User: The target is large ribosomal subunit protein uL29, from Bacteria candidate phyla: MKIKEQLQEFKQKAEKELLESLNQSYEELRRLRFQVRLGELKDVSVIKKQKRRIALILTVLREKINIQEAGGKDEKKTSR
The starting antibody Fv, numbered sequentially along each chain: VH: EVQLQESGPSLVKPSQTLSLTCSVTGDSITDDRWSWIRKFPGNKLEYMGYIFDNGFTLYHPSLKSRISITRDTSKNQYYLQLNSVTTEDTATYYCASSSFEVWGAGTTVTVSS VL: DIVLTQSPATLSVTPGDSVSLSCRASQSVSDYLHWYQQKSHESPRLLIKYASERASGIPSRFSGSGSGTDFTLSINSVETEDFGMYFCQQAYGGLSTFGGGTKLEIK
Nothing here is measured in a lab; structures and outcomes alike are computed predictions.

The first variant combines H:F52P and L:G94R (H: is heavy chain, L: light; target residues have no prefix). H:F52 rests against L22, Y26 and L58, while L:G94 grazes L19. What is the verdict?

Reply: Strongly unfavourable; predicted binding drops sharply, and no reliable pose emerges. Proline removes an aromatic contact and arginine may crowd L19, so either could be responsible.

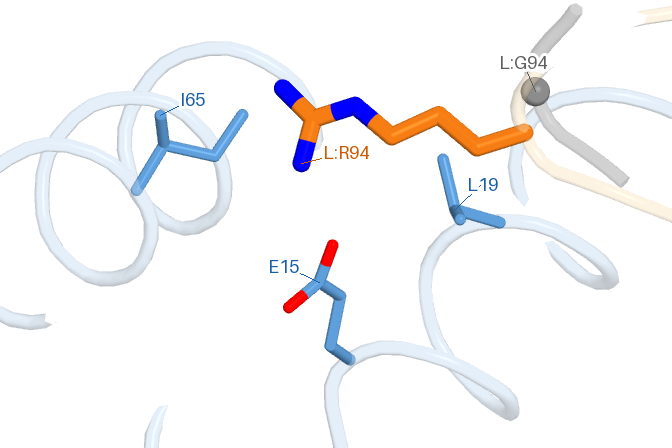
L:G94R overlaid on the baseline pose near E15, L19 and I65, with old side chain gray, new orange and target blue. Each close-up shows one of several predicted models, with close polar atoms joined by dashes; the text counts only contacts that most of the models share.

User: H:D27 has no stable target contact, and the L:A91 backbone hydrogen-bonds to N23. Would H:D27K with L:A91R bind less well than the baseline?

Reply: Yes, far less well in the prediction, with no dependable pose. Arginine may be too bulky beside N23, though the charge reversal could also matter.

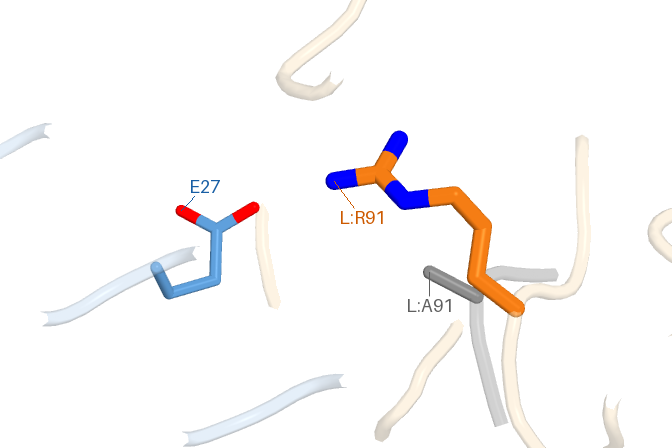
L:A91R overlaid on the baseline pose near E27.

User: H:F56 lies against R62 and I65, and L:Y92 against E20. Does binding rise after H:F56Y and L:Y92R?

Reply: No, predicted binding stays flat. The pose shifts, and H:Y56 meets R62 and I67. L:R92 forms a salt bridge with E20 but approaches the positive K16, which may cancel the benefit.

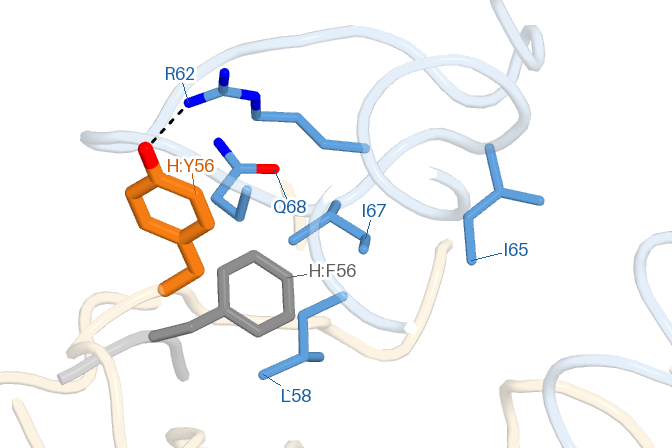
H:F56Y with L58, R62, I65, I67 and Q68.

User: I need at least the baseline's binding. Does pairing H:D27K, at a non-contacting position, with H:F52P, at the ring touching L22, Y26 and L58, clear that bar?

Reply: No, it is predicted to fall short, without a trustworthy pose. Losing the ring is a plausible cause, but neither mutation is tested alone.

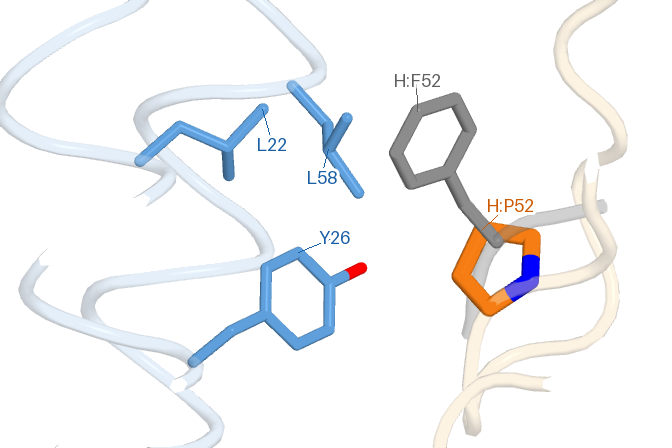
H:F52P overlaid on the baseline pose near L22, Y26 and L58.

User: In CDR-H3, H:S98 has no lasting target contact, while H:S99 touches and hydrogen-bonds to R30. How would you judge H:S98G with H:S99G?

Reply: Favourable; predicted binding goes up, making this the baseline. H:G99 bonds to R30 through its backbone, L:Y50 also bonds to R30, and L:Y32 reaches E28. The glycines may give R30 room, though their contributions are not separable.

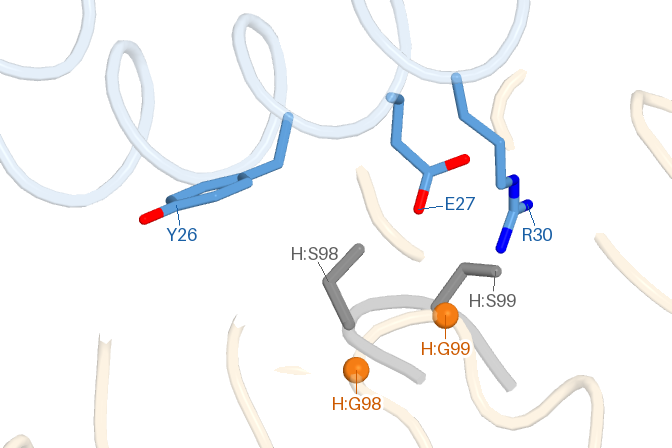
H:S98G and H:S99G with Y26, E27 and R30.

User: L:Y32 contacts Q24, E27 and E28, hydrogen-bonding to the last. Would L:Y32L weaken binding?

Reply: Yes, weaker binding is expected. Leucine touches only E20, the pose moves, and the bond from H:G99 to R30 disappears. This polar stretch of helix probably suits tyrosine's ring and hydroxyl better.

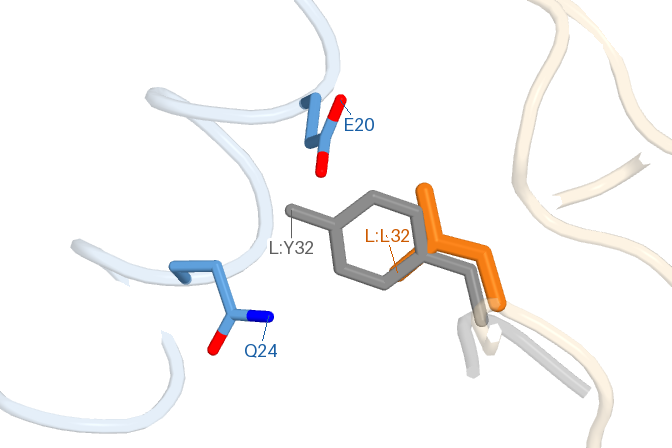
L:Y32L with E20 and Q24, the old binder overlaid on the new pose.

User: H:N54 touches L58, and L:R54 has no regular target contact. Determine whether binding rises after H:N54Y and L:R54S.

Reply: No, computed binding stays level. H:Y54 still touches L58, and L:S54 remains uninvolved. H:D53 gains contact with Y26 while H:F52 loses L58, perhaps an even trade.

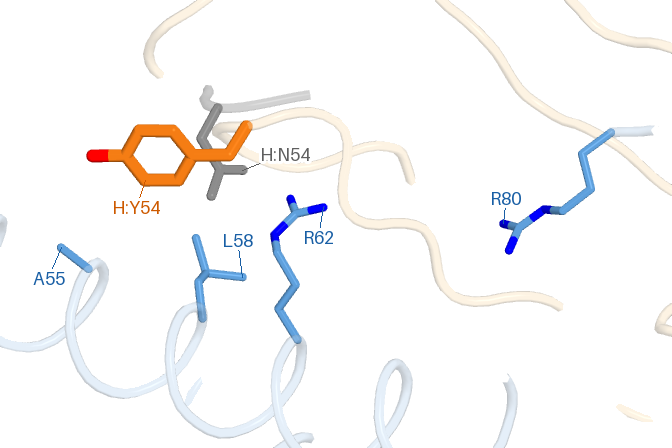
H:N54Y with A55, L58, R62 and R80.

User: H:D32 only brushes Y26. Is H:D32A at least as good as the baseline?

Reply: No, it falls short in the prediction. Alanine makes no stable target contact. So small a loss hardly explains the result; the aspartate may support its loop or complement nearby positive charge.

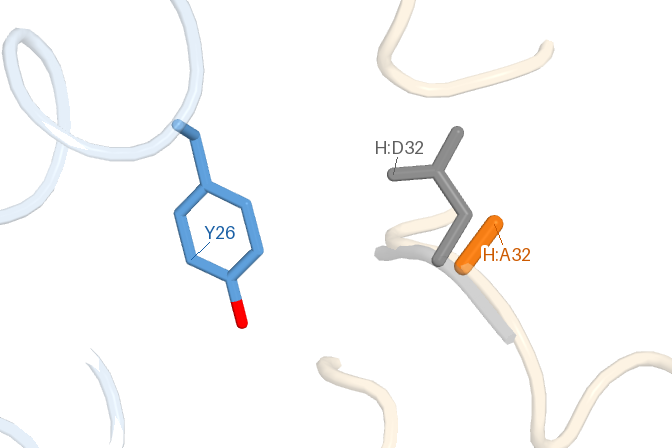
H:D32A with Y26.

User: H:E101 lies against R30 in a salt bridge. What is your verdict on H:E101D?

Reply: Neutral; predicted binding is flat. Aspartate keeps the contact and the bridge, suggesting that either acid can reach R30.

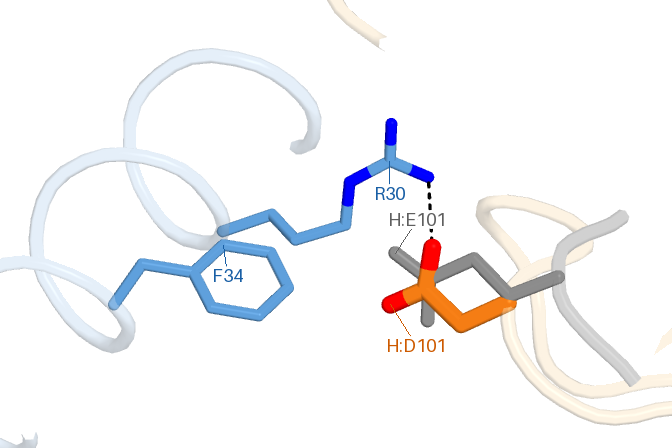
H:E101D with R30 and F34.

User: H:G55, in CDR-H2, skims R62. Would H:G55N bind less well?

Reply: No, it is predicted to bind better and becomes the baseline. H:N55 touches R80 in the target's tail. H:D32 now hydrogen-bonds to Y26 and H:F52 exchanges L58 for I54, although other contacts are lost. The benefit may come from the loops resettling.

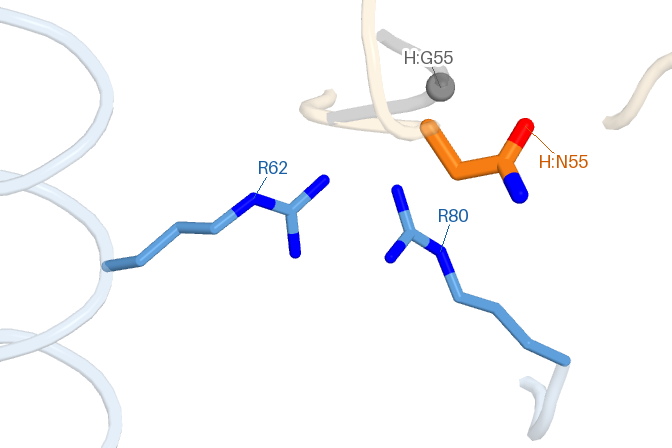
H:G55N with R62 and R80.

User: L:A91 touches E27 and bonds to N23 through its backbone. Does binding rise after L:A91D?

Reply: Yes, predicted binding rises, and the mutation is kept. Aspartate retains the backbone bond and adds a side-chain hydrogen bond to N23, which apparently outweighs having the negative E27 nearby.

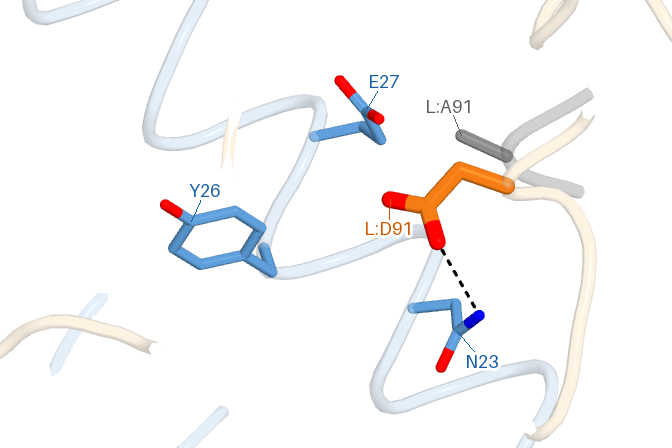
L:A91D with N23, Y26 and E27.

User: The H:N54 backbone bonds to R62. L:Y50 touches E27 and R31, hydrogen-bonding to E27's side chain and backbone. Does H:N54Y with L:Y50F meet the baseline?

Reply: Yes, it is predicted to match it, so the baseline stays. H:Y54 lies against A55, L58 and R62, and L:F50 adds F34. Extra packing may offset the lost hydrogen bonds.

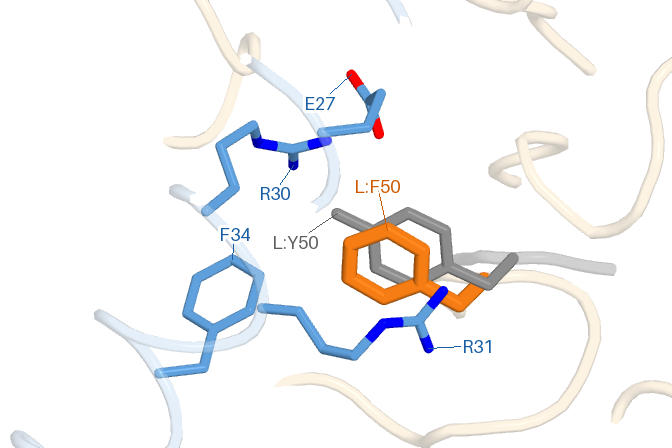
L:Y50F with E27, R30, R31 and F34.

User: H:N55 now just grazes R62, and L:D91 bonds twice to N23 beside E27. What about H:N55G with L:D91E?

Reply: Strongly unfavourable; predicted binding falls steeply. The pose shifts, H:G55 has no stable contact, and L:E91 loses both N23 bonds while staying near E27. Glutamate may be too long, but an earlier gain at H:55 is also undone, so the blame is uncertain.

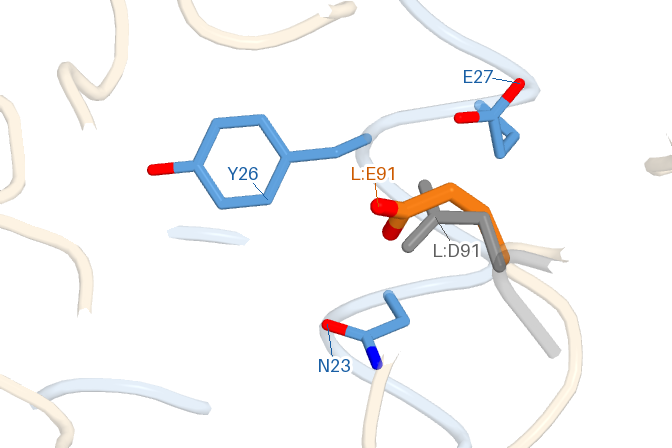
L:D91E with N23, Y26 and E27.

User: Would H:N54Y alone, where the backbone bonds to R62, bind less well than the baseline?

Reply: No, about as well in the prediction. Tyrosine keeps that bond and touches A55, L58 and R80. These contacts bring no evident benefit, suggesting a tolerant position.

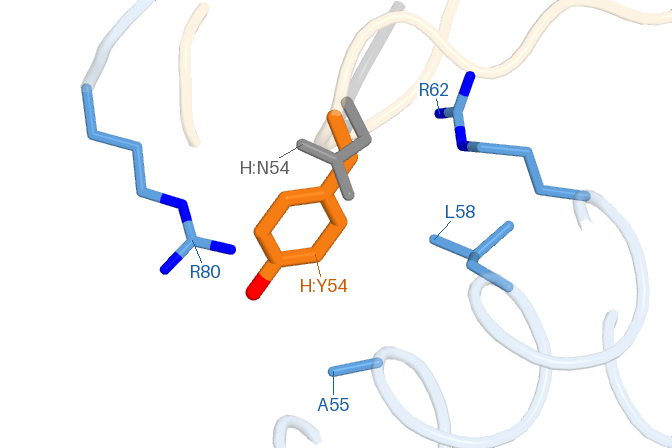
H:N54Y with A55, L58, R62 and R80.

User: L:Y50F alone removes the hydroxyl from the ring lying on E27 and R31. Does binding rise?

Reply: No, computed binding holds steady. Phenylalanine loses the E27 hydrogen bonds but keeps both packing partners and adds F34, so the hydroxyl seems dispensable.

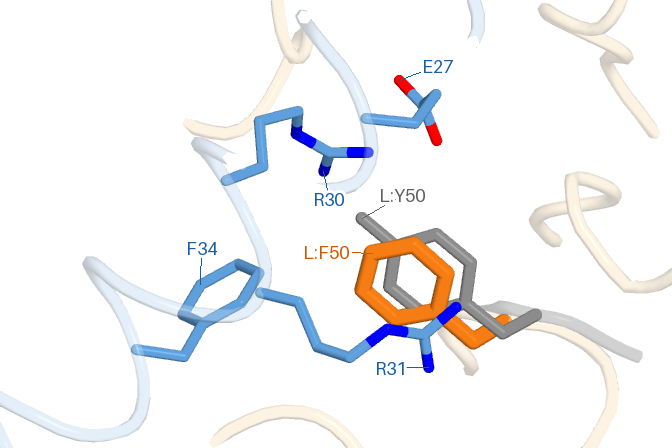
L:Y50F with E27, R30, R31 and F34.

User: H:N55D puts a charge at the position grazing R62. Does it reach the baseline's standard?

Reply: Yes, it is expected to match it, without replacing it. Aspartate also just grazes R62 and forms no salt bridge, which probably explains why the charge adds little.

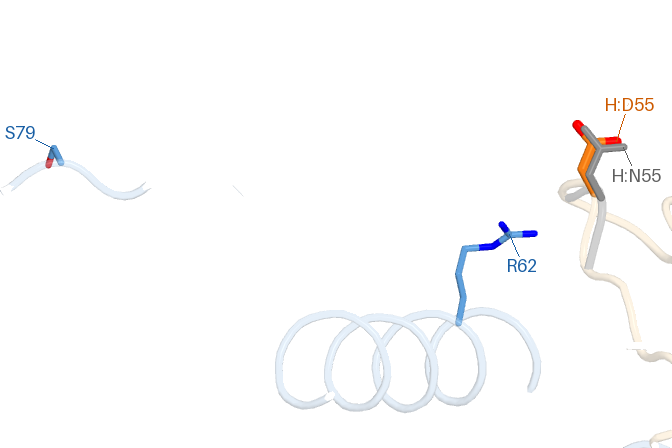
H:N55D with R62 and S79.

User: H:F52 contacts L22, Y26 and I54, and L:D31 forms a salt bridge with R31. What verdict would you give H:F52Y with L:D31N?

Reply: Favourable; predicted binding goes up, and both are kept. In a shifted pose, H:Y52 rests on Y26, I54 and L58, L:N31 has no stable target contact, and H:D27 gains a salt bridge with R33. The new seating may explain the gain, but neither mutation can be credited alone.

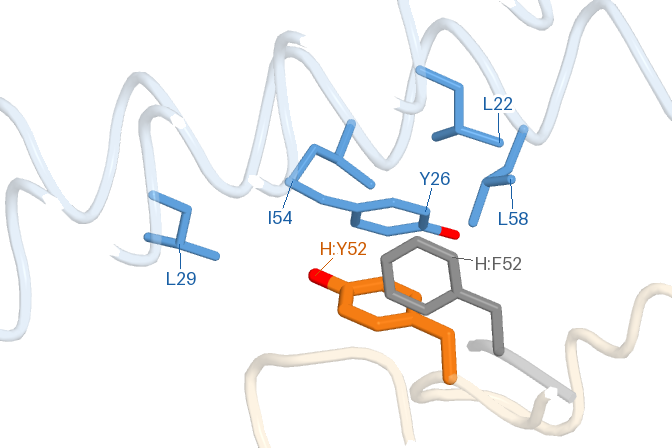
H:F52Y with L22, Y26, L29, I54 and L58.

User: Which design is best overall?

Reply: That last variant, carrying H:F52Y, H:G55N, H:S98G, H:S99G, L:D31N and L:A91D. Its modelled interface is confident, and its predicted binding is far better than at the start.
Its sequence: VH: EVQLQESGPSLVKPSQTLSLTCSVTGDSITDDRWSWIRKFPGNKLEYMGYIYDNNFTLYHPSLKSRISITRDTSKNQYYLQLNSVTTEDTATYYCASGGFEVWGAGTTVTVSS VL: DIVLTQSPATLSVTPGDSVSLSCRASQSVSNYLHWYQQKSHESPRLLIKYASERASGIPSRFSGSGSGTDFTLSINSVETEDFGMYFCQQDYGGLSTFGGGTKLEIK

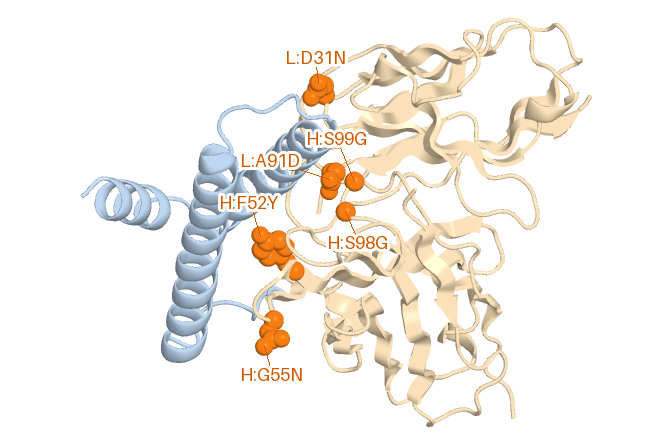
The final complex, target pale blue and binder pale orange, with mutated side chains as orange spheres.

User: What does this target want from a binder?

Reply: The predictions favour aromatic rings at H:50, H:52 and H:56 over the patch formed by L22, Y26, I54 and L58. Acids at H:27, H:31 and H:32 meet R33, K51 and R30 respectively, and a glycine pair at H:98 and H:99 offers backbone to R30. Asparagine or aspartate suits H:55.

On the light chain, they favour tyrosine at L:32 against Q24 and E27, tyrosine or phenylalanine at L:50 over E27, and a short aspartate at L:91 beside N23. H:54 accepts asparagine or tyrosine, and H:101 either acid.

They argue against L:Y32L and H:D32A. Proline at H:52, lysine at H:27, arginine at L:94, and arginine or glutamate at L:91 also look risky, although each appears only alongside another mutation.